Editing a minibinder against an archaeal VapC9 protein

A proline, with its rigid nonpolar ring, stands out among the largely polar residues at this site on the target, an archaeal VapC9 PIN-like domain-containing protein. A 64-residue minibinder faces the site with two helices. All structures and binding effects described here are predicted by a model, and none is measured at the bench.

Target sequence: MAAHRIRDSKVKEPLKVFLDTNFLMIPSQFNVDIFSELDRLLHVSYELFVLKGVRSELETLSVKGDLKTRRAARIGLALSKDLPVLDAFGSDADDEIAVRSGKDTVVCTNDSALRKRVLSRGGKAVFLRQKRYLELEGGVLGLS

Starting binder: NKAKLAAKHEKRMEELYKQIQKVFKKFIEALENESPAAKKIGAELEALRGQFSETLAKYLKLLQ

Folding the sequences together gives this model.
């Protein structure tokens, strides 16, 4: 399993971290190691998930996109190969993520509308800054 | 002498982070080129990530 965890000696519910399709393409597009960035940003136990549908979308992009998109999608598939898939109930992954957002949720997305919805429900968002690094916002700011 | 040890871990993490970024770029290039070197570079990357995570754990214990 390619999931990255940092153990916290204080026993708490692990954060649930959701990766969307575009986030898994960042490694190829911008040479950012999103997994090391998550380890750096999150100082508590967490589990990584890929929503059902994200891998199917990557598969489609890997054959239908332009050359750069196909490469980025293929890399995203390779990097997420062993990540657990969370079964989504709806037809829109962004809506499913927004419904599930809570204090134990971290959503990795560059979509500002989804980020705002997650933050409004007490969740955290991780997003790409300046095409170079990830930044964490929201949720449990008083918990370090 | 916790302050000196914490500073040492901070510097080590900073060095590892930079090294991870450099190796990650090589790893992505190898994957893009379907190079057989990708497996070896990936293993190097995982070792560095392990060292970073271990160093971070030590650093966080000092802050307790």
């Amino acid at each position: 399993m390619a999931a990255h965890r940092i153990r916290d000696s204080k026993v708490k519910e692990p954060l649930k971290v959701f990766l969307d399709t575009n986030f898994l393409m960042i490694p190829s597009q911008f040479n950012v190691d999103i997994f090391s960035e998550l380890d750096r940003l999150l100082h508590v136990s967490y589990e990584l998930f890929v929503l059902k549908g994200v891998r199917s979308e990557l598969e489609t992009l890997s054959v239908k996109g332009d050359l750069k998109t196909r490469r980025a999608a293929r890399i995203g598939l390779a990097l997420s190969k062993d990540l657990p898939v969370l079964d989504a109930f709806g037809s829109d992954a962004d809506d499913e993520i927004a419904v599930r957002s809570g204090k134990d949720t971290v959503v990795c997305t560059n979509d500002s509308a989804l980020r705002k919805r997650v933050l409004s429900r007490g969740g955290k968002a991780v997003f790409l800054r300046q095409k170079r690094y990830l930044e964490l916002e929201g949720g449990v700011l008083g918990l370090s | 002498n916790k302050a000196k040890l914490a500073a040492k871990h901070e510097k080590r993490m900073e060095e590892l982070y930079k090294q991870i970024q450099k190796v990650f770029k090589k790893f992505i290039e190898a994957l893009e080129n379907e190079s057989p070197a990708a497996k070896k570079i990936g293993a190097e990357l995982e070792a560095l990530r392990g060292q970073f995570s271990e160093t971070l754990a030590k650093y966080l214990k000092l802050l307790q």

Each mutant is compared with the parent sequence, the best design so far. Edited positions always belong to the binder.

Mutant 1. Binder F52 rests against target R40, while S53 grazes target D39. What comes of changing F to Q at position 52 and S to E at position 53? Result: The calculation has no clear preference, so the parent sequence stays. E53 forms salt bridges with target R5 and R7, but Q52 has no lasting contact and binder R49 lies near the like charge of R5. Gains and losses may cancel.

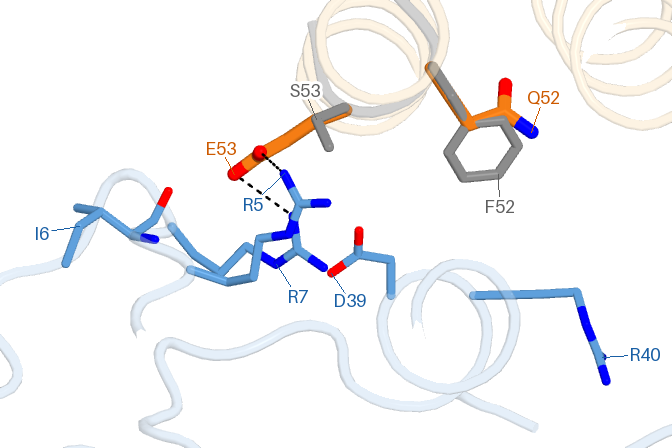
F to Q at position 52 and S to E at position 53, old side chains gray and new ones orange, with target R5, R7, D39 and R40 in blue. In every panel, a dashed line is a polar contact in that particular model; the text follows the consensus of the predictions, so the two can differ.

Mutant 2. In the first helix, F24 lies against target P27, N31, V32 and D33; in the second, L56 skims target D39 and H43. How do F to Y at position 24 and L to V at position 56 fare? Result: The calculation disfavors the pair and cannot place the binder reliably. The added hydroxyl may fit poorly, or valine may weaken the helix.

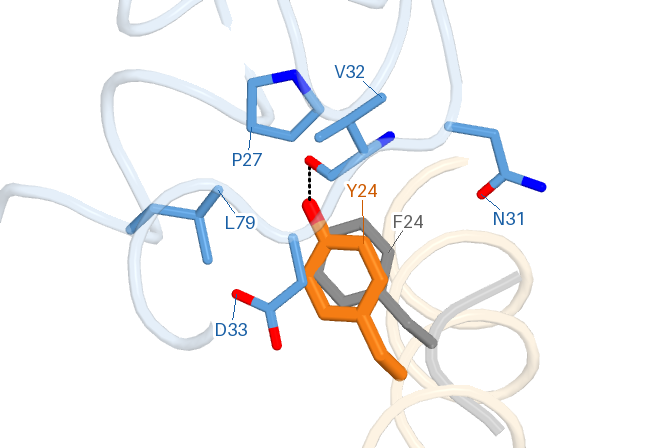
F to Y at position 24, beside target P27, N31, V32 and D33.

Mutant 3. Next to F24 and its target patch, K25 brushes target N31. What follows from F to A at position 24 and K to N at position 25? Result: This mutant is disfavored, and its placement is uncertain. Alanine probably leaves bare the surface that the ring covers, though asparagine may contribute.

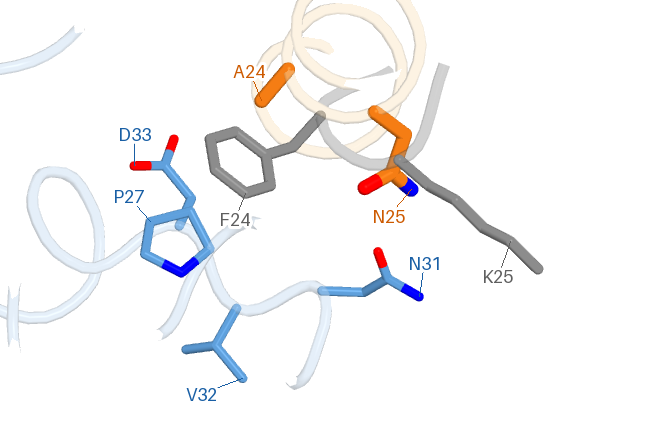
F to A at position 24 and K to N at position 25, with target P27, N31, V32 and D33.

Mutant 4. Y17 hydrogen bonds to target E37 and leans on E37 and R40. L31 meets target I75 and makes a backbone hydrogen bond with target R74. What about Y to H at position 17 and L to K at position 31? Result: The edits are disfavored. No dependable arrangement emerges, perhaps because a ring shrinks while a charge arrives beside nonpolar I75.

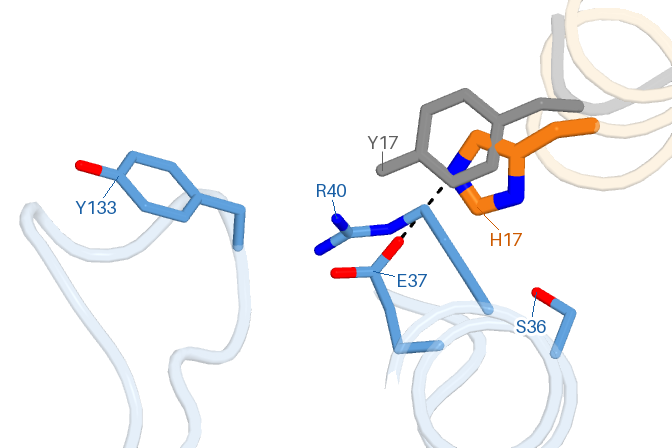
Y to H at position 17, near target S36, E37 and R40.

Mutant 5. S53 and L60 only just reach target D39 and H43, respectively. Do S to H at position 53 and L to T at position 60 change the prediction? Result: The mutant is neither favored nor disfavored, and is set aside. H53 hydrogen bonds to D39, possibly offsetting lost packing between binder F52 and target R40, and between binder F24 and target N31. T60 finds no regular partner.

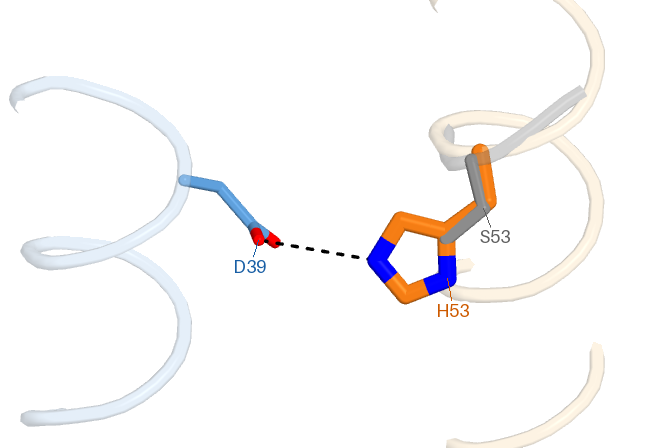
S to H at position 53 beside target D39, with the old binder overlaid on the new pose.

Mutant 6. K25 lightly touches target N31, as F27 does target L79. What happens with K to L at position 25 and F to L at position 27? Result: The calculation rates this about level with the parent sequence, which stays. L25 settles against N31, L27 remains marginal, and binder L31 reaches L79. The added packing brings no clear predicted benefit.

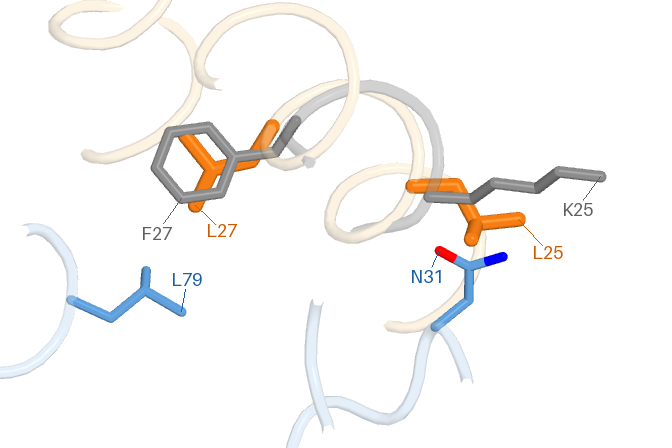
K to L at position 25 and F to L at position 27, with target N31 and L79.

Mutant 7. K25 and S53 make glancing contact with target N31 and D39, respectively. How do K to T at position 25 and S to V at position 53 fare? Result: The calculation strongly favors this mutant, which becomes the parent sequence. T25 both hydrogen bonds to N31 and nestles against it, while V53 presses on D39. Threonine's hydroxyl and methyl plausibly suit the loop asparagine, and valine offers more packing surface than serine, but the credit cannot be divided.

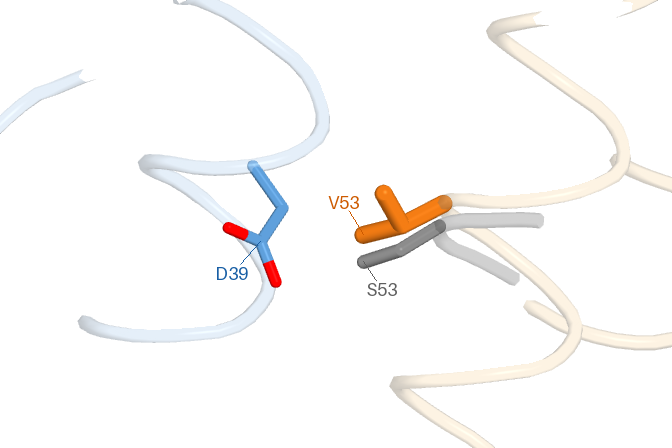
S to V at position 53, beside target D39.

Mutant 8. T25 now bonds to target N31, and L60 rests on target H43. What comes of T to I at position 25 and L to Y at position 60? Result: The pair is disfavored. I25 keeps the packing but loses the hydrogen bond, Y60 adds one to H43, and the binder shifts. The new bond apparently fails to compensate for the lost one or for the movement.

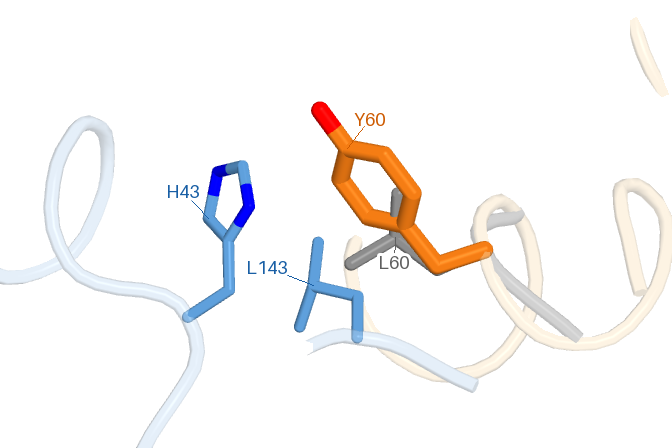
L to Y at position 60 near target H43 and L143, with the old binder overlaid on the new pose.

Mutant 9. I20 skims target D33 and S36, one helical turn from where F24 covers target P27 and the N31 to D33 loop. What about I to S at position 20 and F to V at position 24? Result: The calculation strongly disfavors them and finds no trustworthy placement. Both edits remove nonpolar surface, and valine is probably too short to replace the ring.

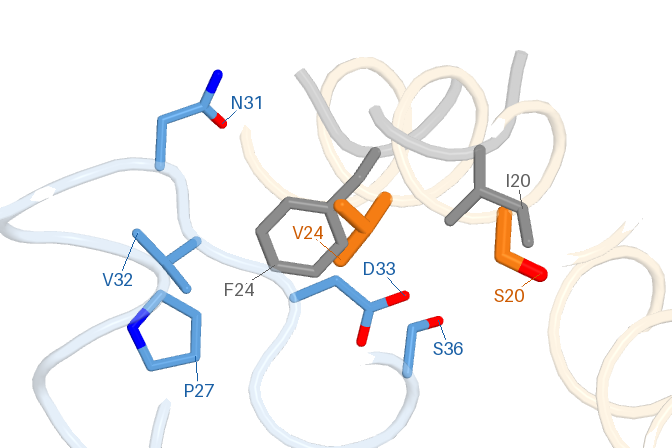
I to S at position 20 and F to V at position 24, with target P27, N31, V32, D33 and S36.

Mutant 10. F24 sits on that target loop, and F52 now contacts target D39 and R40. What follows from F to K at position 24 and F to D at position 52? Result: This mutant is heavily disfavored, with its position on the target unresolved. Opposite charges are available nearby, but pairing them at an exposed surface may not repay the loss of aromatic packing.

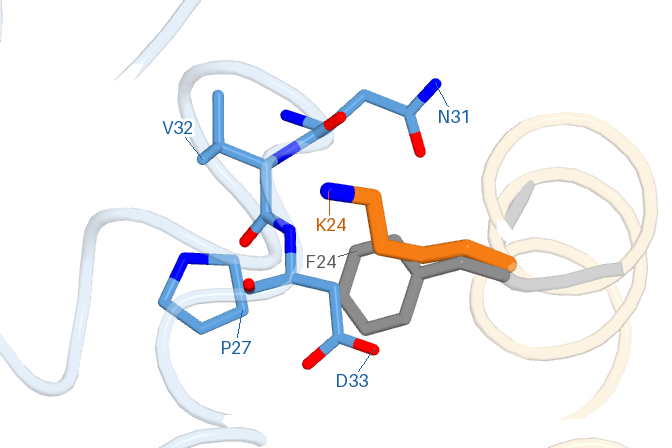
F to K at position 24 near target P27, N31, V32 and D33, with the mutant overlaid on the earlier pose.

Mutant 11. M13 has no persistent target contact, whereas I28 lies against target P27. How do M to V at position 13 and I to P at position 28 compare? Result: They are strongly disfavored, and no reliable complex is predicted. Proline lacks the backbone NH used in helical hydrogen bonding, so it likely distorts the first helix.

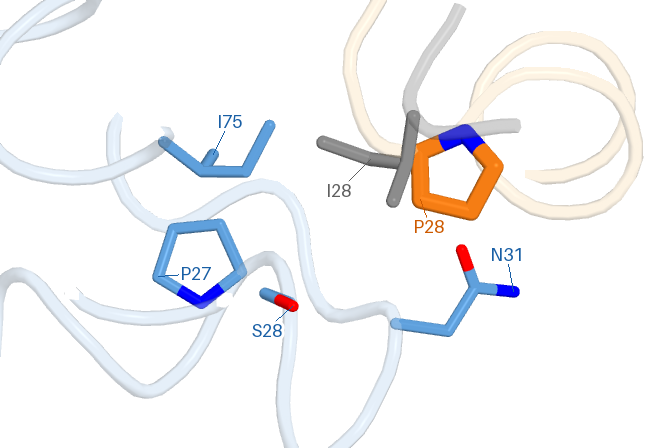
I to P at position 28 near target P27, S28, N31 and I75, with the mutant overlaid on the earlier pose.

Mutant 12. Y17 engages target E37 and R40, while F24 spans target P27 and the loop. What happens with Y to L at position 17 and F to N at position 24? Result: The calculation disfavors this by a wide margin. N24 hydrogen bonds to target N31 and touches D33 but loses P27 and V32, and L17 only grazes its target neighbors. New packing by binder I20 and I28 seems a poor substitute for the rings.

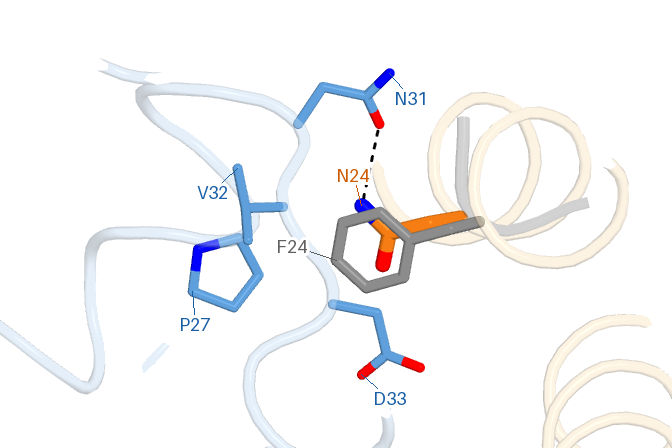
F to N at position 24, with target P27, N31, V32 and D33.

Mutant 13. F24 covers the same patch, and V53 meets target D39. What comes of F to S at position 24 and V to S at position 53? Result: The mutant is strongly disfavored and cannot be positioned with confidence. Small polar serines presumably give up packing on both helices.

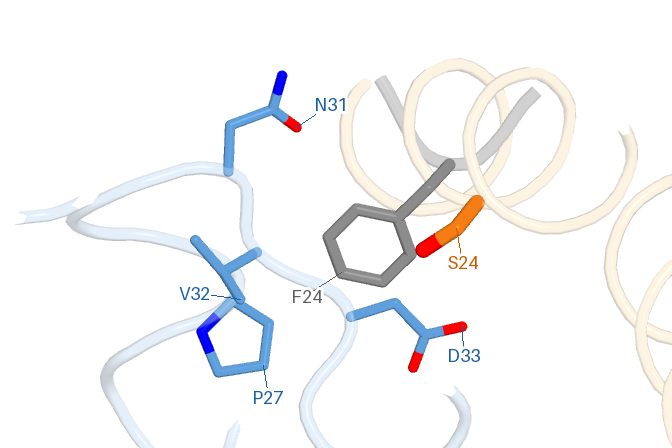
F to S at position 24, beside target P27, N31, V32 and D33.

Mutant 14. T25 bonds to and rests on target N31; E32 hydrogen bonds to target S28 and contacts I75. How do T to D at position 25 and E to M at position 32 fare? Result: The calculation disfavors them. D25 retains only the hydrogen bond, and M32 only the packing. Each old residue does both jobs, and either loss could matter.

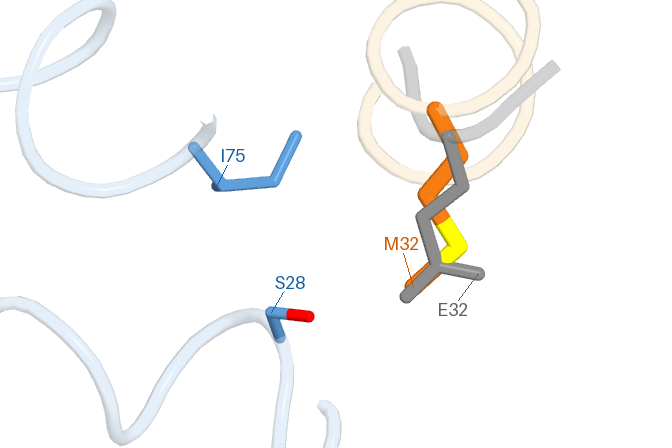
E to M at position 32, with target S28 and I75.

Mutant 15. With T25 on target N31 and L60 on target H43, what follows from T to R at position 25 and L to V at position 60? Result: This pair is heavily disfavored. R25 holds no stable contact, and V60 scarcely reaches H43. Arginine may be too long and flexible, and valine too short.

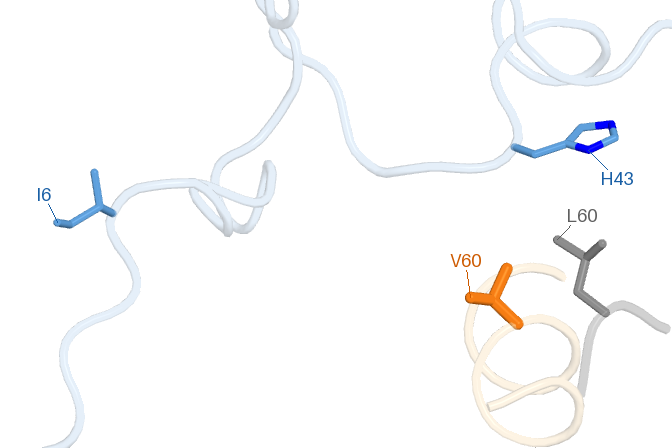
L to V at position 60, near target I6 and H43.

Mutant 16. Y17 hydrogen bonds to target E37 and leans on E37 and R40, while F52 touches target D39 and R40. What about Y to R at position 17 and F to Y at position 52? Result: The mutant is favored by the calculation and becomes the parent sequence. R17 forms a salt bridge with E37, both new side chains lie against R40, and binder Q21 gains a hydrogen bond to the backbone of target N31. These gains may outweigh repulsion between R17 and R40, though neither edit is tested alone.

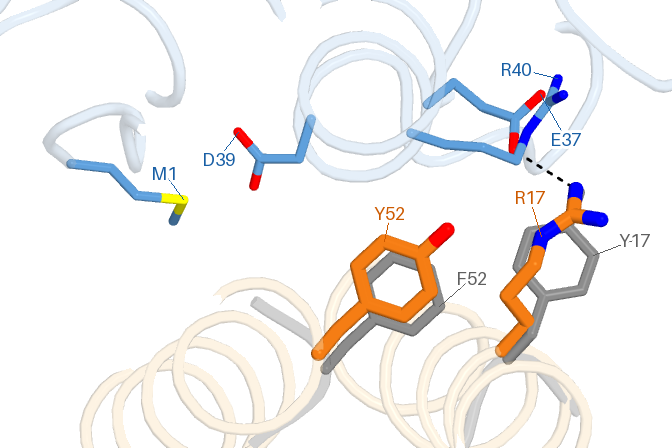
Y to R at position 17 and F to Y at position 52, with target E37, D39 and R40.

Mutant 17. R17 pairs with target E37 close to R40, and F27 now rests on target L79. Do R to M at position 17 and F to Y at position 27 change the prediction? Result: The calculation favors neither design, so the parent sequence stays. M17 lies along target S36 and R40, and Y27 keeps the L79 contact. New packing and relief from repulsion may balance the lost salt bridge.

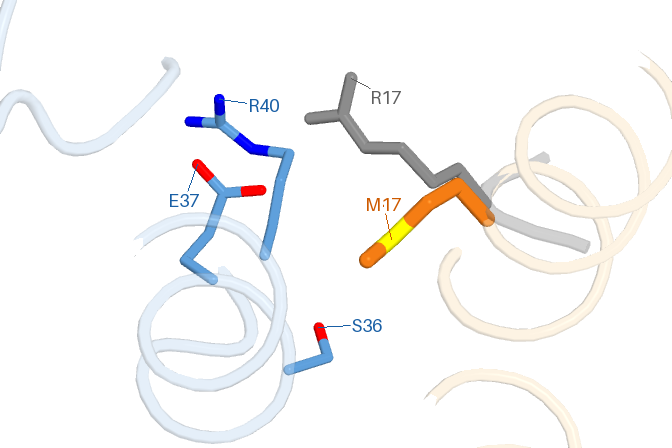
R to M at position 17, near target S36, E37 and R40.

The best design overall is mutant 16, which carries R17, T25, Y52 and V53 and is strongly favored over the start, with a confidently predicted interface.

Final binder: NKAKLAAKHEKRMEELRKQIQKVFTKFIEALENESPAAKKIGAELEALRGQYVETLAKYLKLLQ

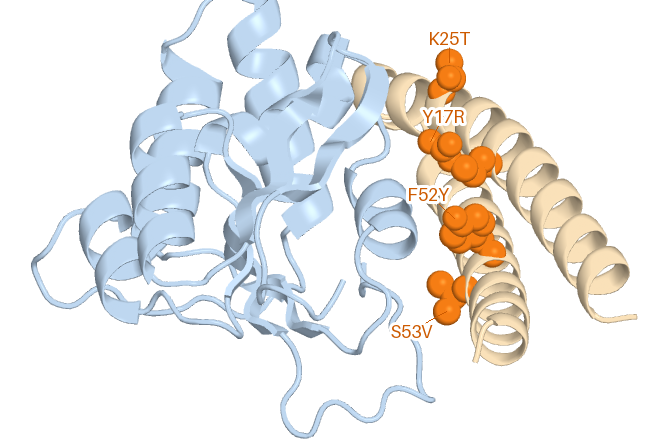
The final complex, target pale blue and binder pale orange, with side chains that differ from the start as orange spheres.

What does this target want from a binder? On the first helix, the predictions favor phenylalanine at position 24, covering target P27 and the N31 to D33 loop. Every mutant replacing it is disfavored, even with tyrosine, although each carries a second edit. They also favor side chains that combine packing with hydrogen bonding: threonine at 25 for target N31, and glutamate at 32 for target S28 and I75. Position 17 suits a long side chain, arginine or methionine, alongside target R40, while position 27 tolerates several bulky residues.

On the second helix, the favored design has arginine at 49 pairing with target D33, an aromatic ring at 52 against R40, valine at 53 against D39 and leucine at 60 against H43. With the caution that all edits come in pairs, the predictions argue against proline within the first helix, lysine at position 31 beside target I75, and giving up the packing at positions 24 and 25 for a polar contact alone.